Target, a YfiR/HmsC family protein from Sphingomonadales: MPTLTSSAAAQRSDNTIQVLGRALSFLVPPFSGSITVAIVYEPGNQASVAEAEAMQRALRSGIRAGGVTLRPRMVASNALAQLDGARVAFVTRGINYGRVSAAAGPRSILTVSSDRRCATSGQCVMSISSGGRIQILVSRAAARAANLRFNTSFLMLVTEV

Starting design, a 72-residue minibinder: RFRRRLRRLRRRIERLKRTNNIIEMLIILEEFMAFFREMIRSGNGSRREIIEAERLYRELLREIREARRRNQ

The predicted pose of the binder on its target:
């Protein structure tokens, strides 16, 4: 009875992907086309690696969500120069959020975490919580630091922190 | 021309009164924005259709706000 019970992790990743891809339509200007999502992980952290692998599996070679196709790129925390060219960074749990934020902000990369604390601490632009009802948190400070602006109607769906 | 699409959007907005699904809200909001952009860019929307679209947009935002309150 191998890994067929991955549905909970796959469902959380699928929800995150759909919310993320559709949220990109509400940026000013919106993202469109093929978008590289850097999946940022800490090689020595088991939870981080597991989450990264789950997201990579859910995105496969690319998946359509809203007006974009999201394509994965695995980026280790010790190789953050590989963020170049990505427009989105999925920041896994168990990584130094501040270090990733410092690298992503100047690149105007939309940082996303499954961890509410990433957004509430101002280190991620967005946190997407799916451990019950889906909630979207947006950090105003982090968005400003990354020069990212959201349409006001989208902000009505989120909790600004 | 836009009347049929406006009726469809109105029905979808009515469904928001009975749903708390944020992905569905995102889909409807995205569809509305695409529709409104098309109407303005094409120049084919009548004054009445534009006014109705604006009213539906405000109603959509109100229903989203109310749906979020129900989830708290």
């Amino acid at each position: 009875m191998p890994t067929l019970t991955s549905s909970a992790a796959a469902q959380r990743s699928d929800n995150t992907i759909q919310v993320l891809g559709r949220a990109l339509s509400f940026l000013v200007p919106p993202f469109s086309g093929s978008i590289t999502v850097a999946i940022v992980y800490e090689p020595g952290n088991q939870a981080s690696v597991a989450e990264a692998e789950a997201m990579q599996r859910a995105l496969r070679s690319g998946i359509r969500a809203g007006g974009v196709t999201l394509r994965p790129r695995m980026v280790a925390s010790n190789a953050l120069a590989q963020l170049d060219g990505a427009r989105v960074a999925f920041v896994t749990r168990g990584i130094n959020y501040g270090r990733v934020s410092a690298a992503a902000g100047p690149r105007s990369i939309l940082t996303v975490s499954s961890d509410r604390r990433c957004a509430t601490s101002g280190q991620c632009v967005m946190s997407i919580s799916s451990g019950g009802r889906i909630q979207i948190l947006v950090s105003r400070a982090a968005a400003r630091a990354a020069n990212l602006r959201f349409n006001t109607s989208f902000l009505m769906l989120v909790t600004e922190v | 021309r836009f009347r049929r699409r406006l009726r469809r959007l109105r029905r979808r907005i009515e469904r928001l009164k009975r749903t708390n699904n944020i992905i569905e809200m995102l889909i409807i909001l995205e569809e509305f924005m695409a529709f409104f952009r098309e109407m303005i860019r094409s120049g084919n929307g009548s004054r009445r259709e534009i006014i109705e679209a604006e009213r539906l947009y405000r109603e959509l935002l109100r229903e989203i706000r109310e749906a979020r309150r129900r989830n708290q």

The site spans a helical stretch of the target, including Val19, Arg22, Ser25 and Phe26, and a neighbouring patch around Ile134, Ile136 and Ser153 to Thr159. The binder meets it with its second and third helices. All structures and outcomes here are computed predictions, untested by experiment.

## Trial 1

With Leu26 to Trp and Arg68 to Tyr, the binder is predicted to bind far less readily, and no reliable complex emerges. Leu26 sits among target Val19, Arg22, Phe26, Phe154 and Leu157, while Arg68 hydrogen-bonds to the target backbone at residues 156 to 158. Crowding or lost hydrogen bonds could be responsible.

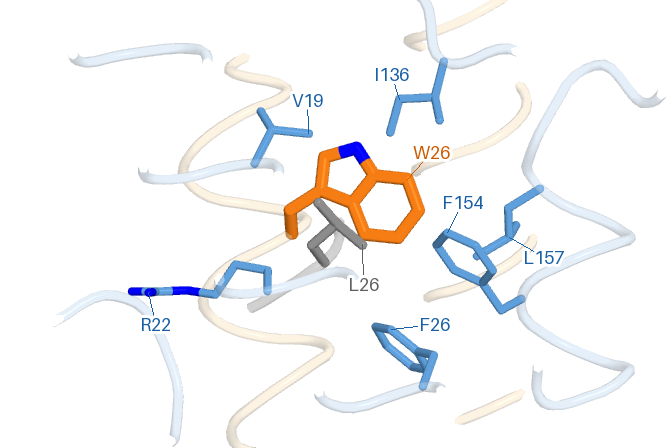
Leu26 to Trp near target Val19, Arg22, Phe26 and Leu157, with the old side chain gray, the new one orange and target residues blue. Here and below, any dashes link polar atoms that lie close in one sampled model; the text counts only contacts that most of the models share.

## Trial 2

Predicted binding after Leu26 to Phe is far worse than that of the running best, with no dependable binding mode. The largely hydrophobic pocket holding this leucine probably cannot accommodate a rigid aromatic ring.

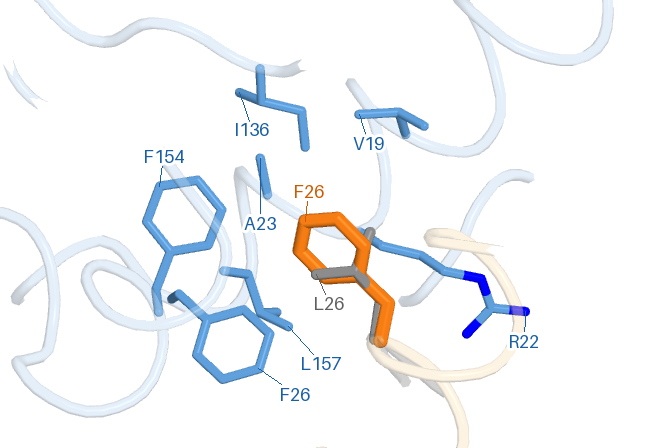
Leu26 to Phe near target Val19, Phe26, Phe154 and Leu157.

## Trial 3

Met33 to Leu with Leu61 to Tyr has essentially no expected effect on affinity, and neither is kept. Leu33 preserves the contact with target Phe26. Tyr61 still meets target Met156 but leaves Ser153, and binder Arg65 and Arg68 each lose a contact, apparently at little net cost.

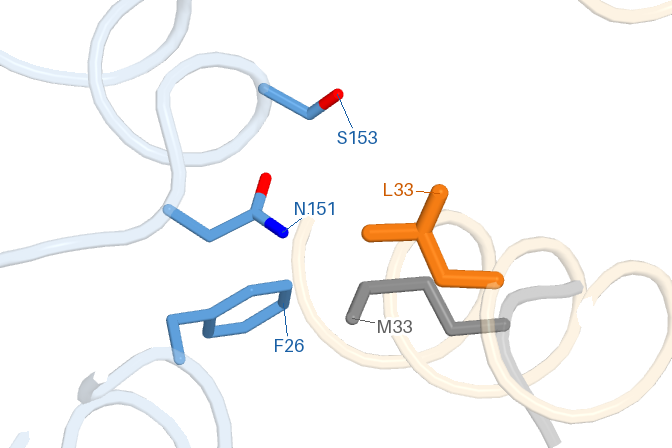
Met33 to Leu near target Phe26, Asn151 and Ser153.

## Trial 4

Carrying Leu26 to Phe and Glu30 to Ile, the binder is predicted to bind much less readily and has no convincing placement. Isoleucine cannot reproduce Glu30's salt bridge with target Arg22 or hydrogen bond to target Ser25, but Phe26 alone already causes a large setback.

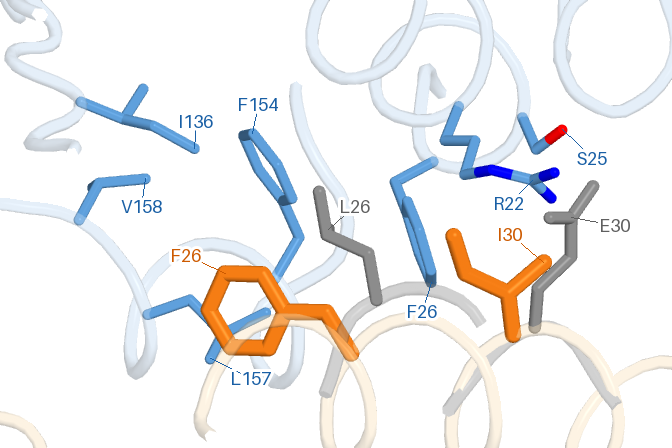
Leu26 to Phe and Glu30 to Ile, overlaid on the earlier design's pose, near target Arg22, Ser25 and Phe26.

## Trial 5

Modelled binding after Glu30 to Asp is better, and this variant becomes the running best. The shorter acid keeps the salt bridge to target Arg22 and the hydrogen bond to target Ser25, and now also lies against Arg22. Binder Glu31 gains a second salt bridge to that arginine. This arrangement plausibly outweighs the loss of hydrogen bonds from binder Tyr57 to target Ser153 and from binder Arg68 to target Leu157.

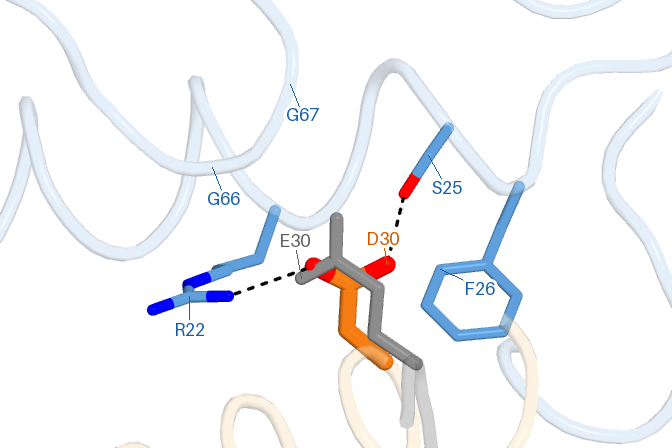
Glu30 to Asp near target Arg22, Ser25 and Phe26.

## Trial 6

The expected effect of Met33 to Ile with Tyr57 to Asp on affinity is strongly detrimental. Ile33 still touches target Phe26, Asp57 gives up a marginal contact with target Ser153, and binder Glu31 loses its salt bridge. These modest changes do not fully explain the drop.

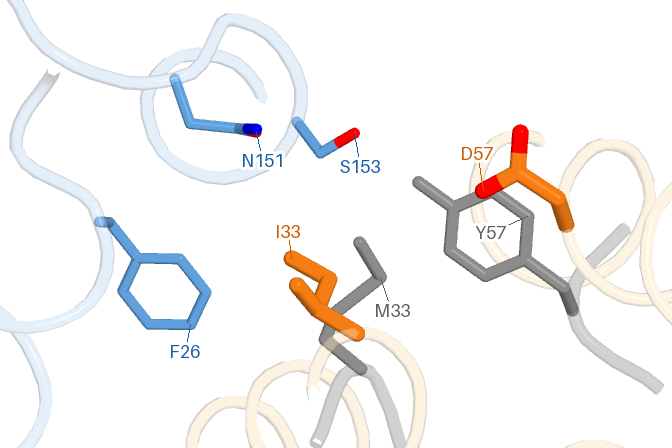
Met33 to Ile and Tyr57 to Asp near target Phe26, Asn151 and Ser153.

## Trial 7

With Met25 to Ile and Asp30 to Met, the binder is predicted to bind less readily. Ile25 retains target Leu157. Met30 rests against target Arg22, Phe26 and Gly66 but lacks the acid's polar bonds, and binder Glu31's salt bridge also disappears. Lost charge pairing is a likely cause, though not isolated.

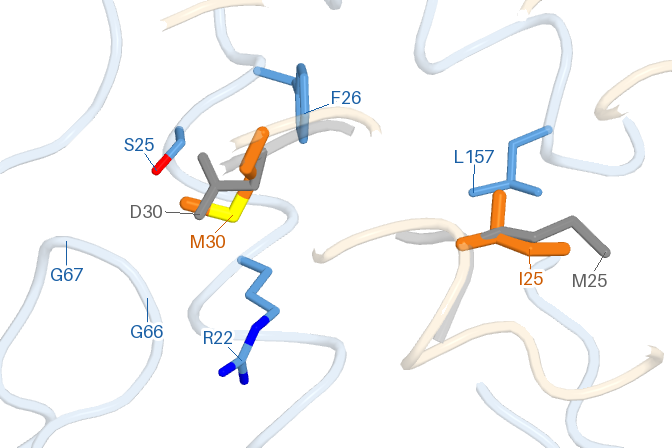
Asp30 to Met and Met25 to Ile near target Arg22, Ser25, Gly66 and Leu157.

## Trial 8

Computed binding after Ile22 to Leu and Leu29 to Phe falls far below that of the running best. Ile22 lies against target Ile136 and Leu157, whereas Leu22 only grazes that region. Phe29 keeps target Phe26 and Ser153 and adds Leu157, possibly wedging the surfaces apart.

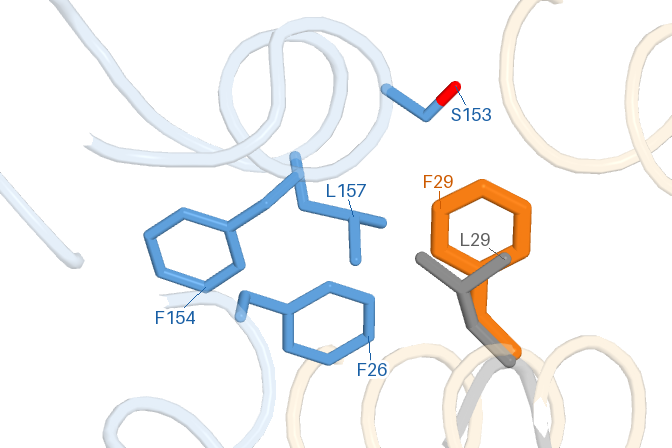
Leu29 to Phe near target Phe26, Ser153, Phe154 and Leu157.

## Trial 9

Ile22 to Leu with Arg68 to Trp is expected to be detrimental to affinity. Here Leu22 is well seated against target Ile134, Gln135, Ile136 and Leu157. Trp68 merely brushes the target and loses arginine's hydrogen bonds to the backbone of target Met156 and Val158, making it the likelier cause.

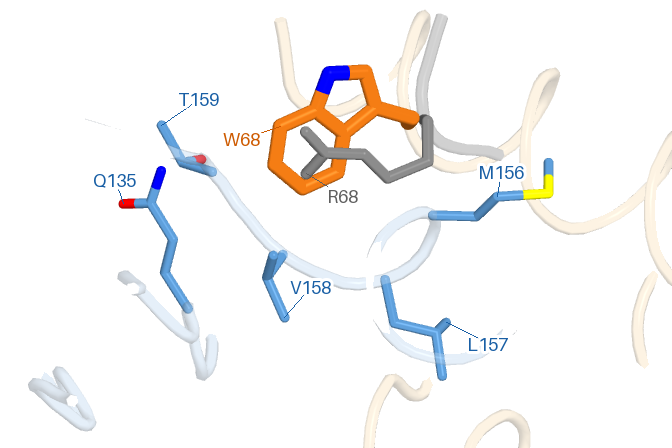
Arg68 to Trp near target Met156, Leu157, Val158 and Thr159.

## Trial 10

Given Leu26 to Asn and Asp30 to Arg, the binder is predicted to bind far less readily, without a trustworthy pose. One substitution would put a polar amide in the hydrophobic pocket, and the other a positive charge beside target Arg22. Either could suffice.

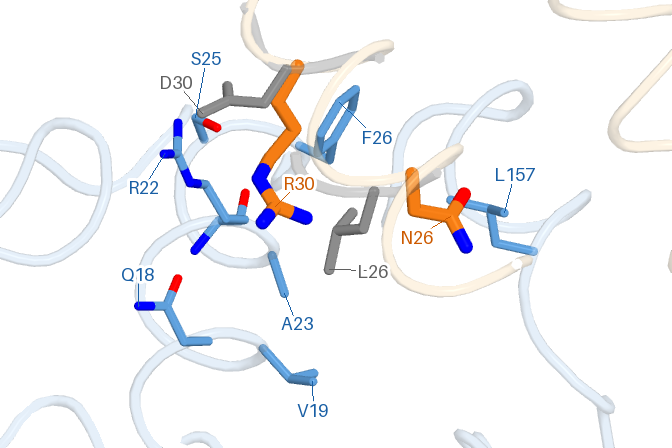
Leu26 to Asn and Asp30 to Arg, overlaid on the earlier design's pose, near target Val19, Arg22 and Phe26.

## Trial 11

Predicted binding after Ile64 to Trp is much worse than that of the running best, and the complex is no longer well defined. Ile64, on the third helix, fits against target Met156 and Leu157, where an indole is probably too bulky.

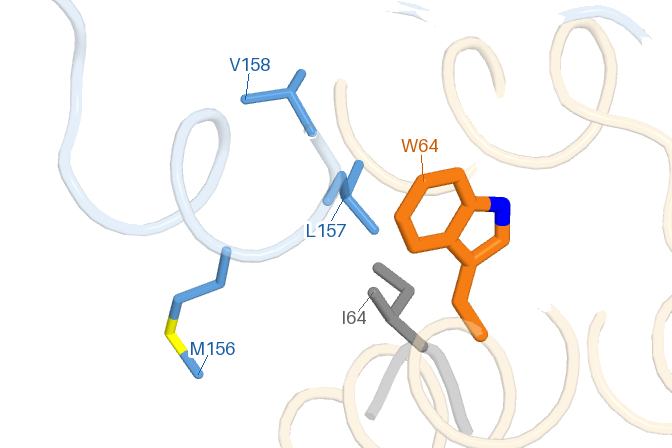
Ile64 to Trp near target Met156, Leu157 and Val158.

## Trial 12

The modelled effect of Leu29 to Val with Asp30 to Leu on affinity is detrimental. Val29 keeps target Phe26 and trades Ser153 for Leu157. Leu30 covers target Arg22, Ser25 and Phe26 without the acid's polar bonds, while binder Ile64 and Arg68 stop packing against target Met156. As in trial 7, nonpolar contact seems a poor replacement for the carboxylate.

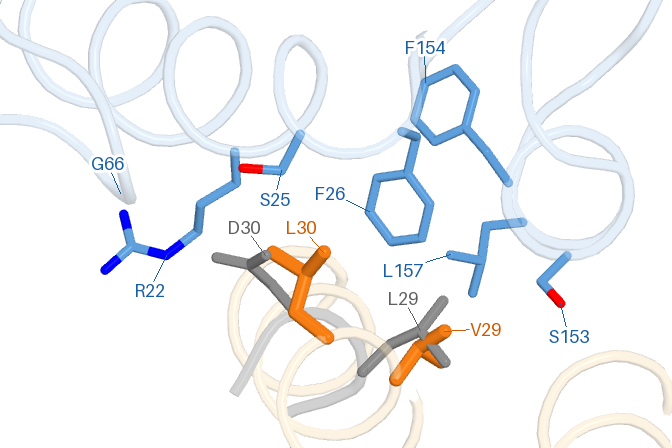
Asp30 to Leu and Leu29 to Val near target Arg22, Ser25, Phe26 and Leu157.

## Trial 13

With Leu29 to Phe alone, the binder is predicted to bind much less readily. The ring again adds target Leu157 to Phe26 and Ser153, so the contacts do not reveal the penalty, though a strained fit is plausible. This substitution could by itself account for trial 8.

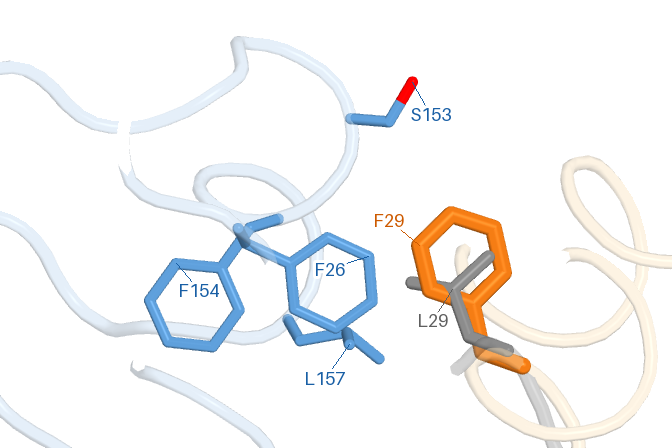
Leu29 to Phe near target Phe26, Ser153 and Leu157.

## Trial 14

Computed binding after Ile64 to Thr is worse than that of the running best. The smaller, more polar residue keeps target Leu157 but loses Met156, despite gains elsewhere from binder Ile23 and Tyr57. Together with trial 11, this suggests the position needs a medium-sized hydrophobe.

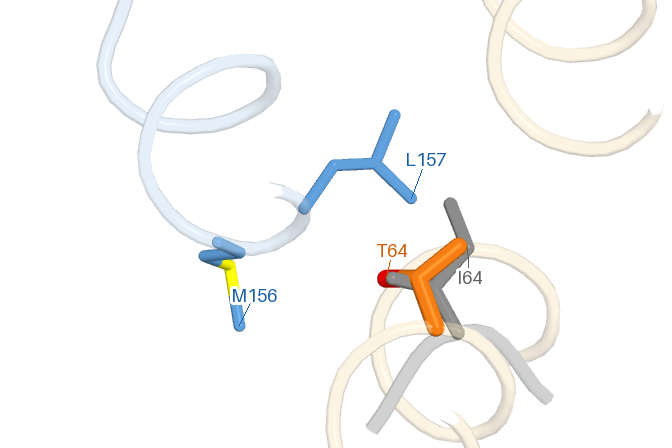
Ile64 to Thr near target Met156 and Leu157.

## Trial 15

No appreciable effect on affinity is expected from Tyr57 to His, which is not retained. Both rings only skim target Ser153, consistent with a peripheral position.

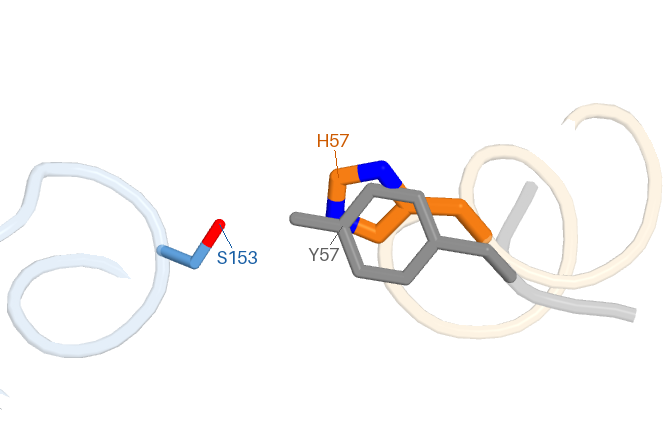
Tyr57 to His near target Ser153.

## Trial 16

With Ile22 to Trp, the binder is predicted to bind far less readily and finds no reliable placement. The space beside target Ile136 and Leu157, which admits leucine in trial 9, appears too confined for tryptophan.

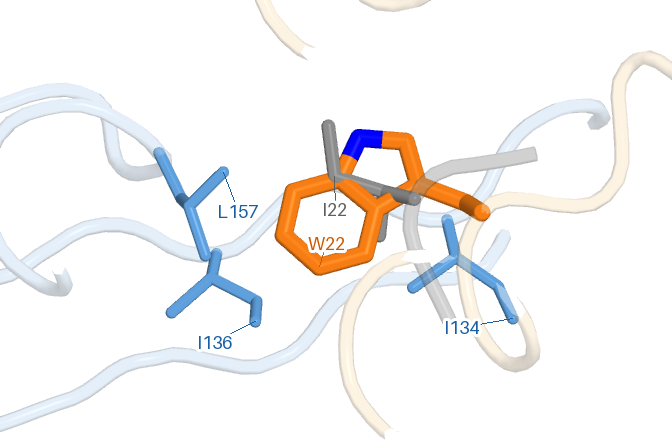
Ile22 to Trp near target Ile134, Ile136 and Leu157.

## Trial 17

Modelled binding after Ile13 to Thr and Ala34 to Arg is better than that of the running best, and both are carried forward. Position 13, on the first helix, has no lasting target contact before or after. Arg34 brings a positive charge near target Arg22 and Arg64, normally unfavorable, where alanine made no steady contact. The contacts do not explain the gain.

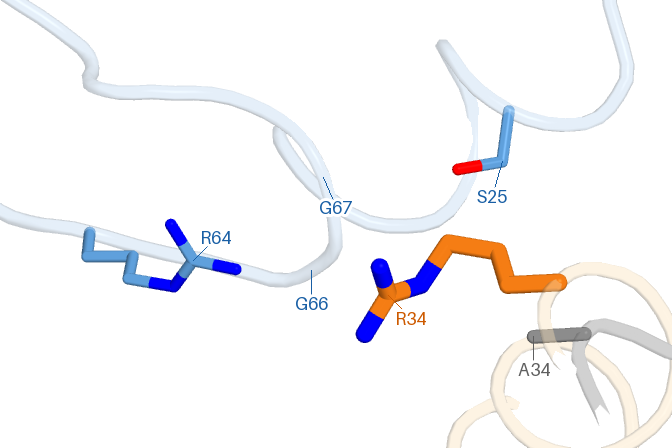
Ala34 to Arg near target Ser25, Arg64, Gly66 and Gly67.

## Trial 18

Asn21 to Asp with Ile23 to Leu is expected to benefit affinity, giving a new running best. Leu23 keeps target Val19 and Ile134 and exchanges Asn15 for Gln18. Loop position 21 makes no steady target contact, although aspartate might stabilize the start of the second helix. The two contributions cannot be separated.

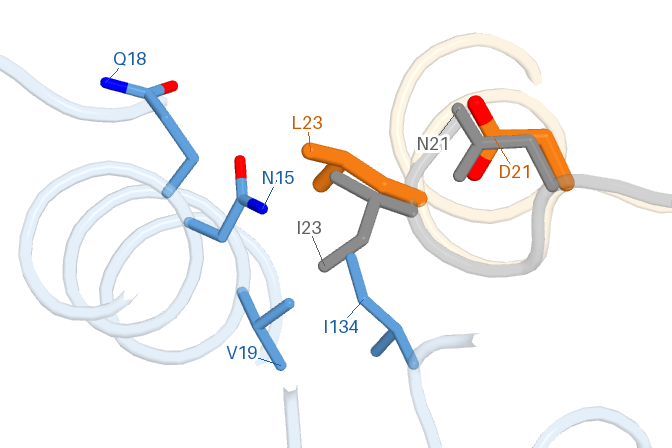
Ile23 to Leu and Asn21 to Asp near target Asn15, Gln18, Val19 and Ile134.

## Trial 19

Bearing Ile22 to Pro and Met25 to Gln, the binder is predicted to bind much less readily. Pro22 loses target Ile136 and only grazes Arg133 and Ile134, and binder Leu23 also loses Ile134. Gln25 still meets target Leu157, but with a polar side chain. Weakened hydrophobic packing is a plausible cause.

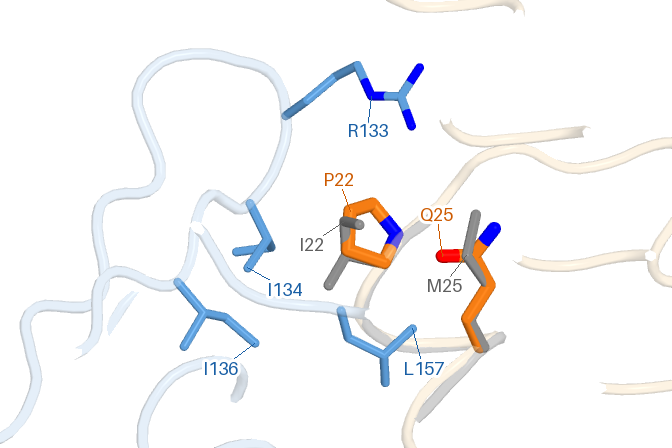
Ile22 to Pro and Met25 to Gln near target Arg133, Ile134, Ile136 and Leu157.

## The overall best design

The design from trial 18 is the overall best, with a confidently modelled interface and far better predicted binding than the start. It carries Ile13 to Thr, Asn21 to Asp, Ile23 to Leu, Glu30 to Asp and Ala34 to Arg.

Final design: RFRRRLRRLRRRTERLKRTNDILEMLIILDEFMRFFREMIRSGNGSRREIIEAERLYRELLREIREARRRNQ

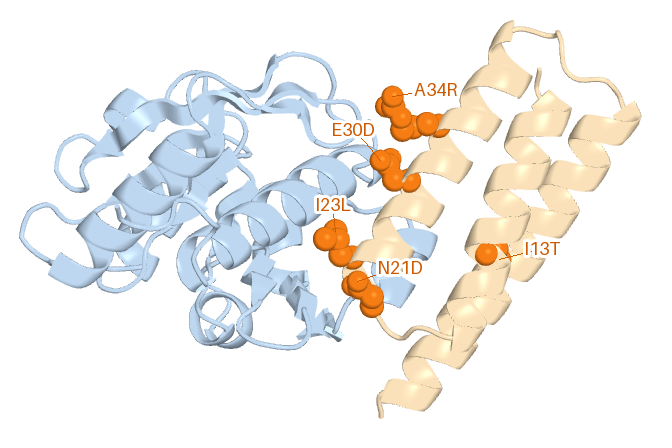
The final complex, with the target pale blue, the binder pale orange and side chains differing from the start as orange spheres.

## What the target wants

The predictions favor medium-sized aliphatic side chains at the centre of the interface: binder Leu26 in the pocket around target Val19, Phe26, Phe154 and Leu157, Leu29 against target Phe26, Ile22 against target Ile134 and Ile136, and Ile64 against target Met156 and Leu157. Binder Leu23 and Met25 extend this surface.

Around it, they favor a short acid at binder position 30, pairing with target Arg22 and Ser25 and supported by binder Glu31. Binder Arg68 appears worth keeping for its backbone hydrogen bonds, although it is never replaced alone. Leucine at 33 with tyrosine at 61, or histidine at 57, is tolerated.

The clearest things to avoid are aromatic rings at binder positions 22, 26, 29 and 64, and a small polar residue at 64. Paired substitutions also argue, less directly, against removing the acid at 30 or placing proline at 22.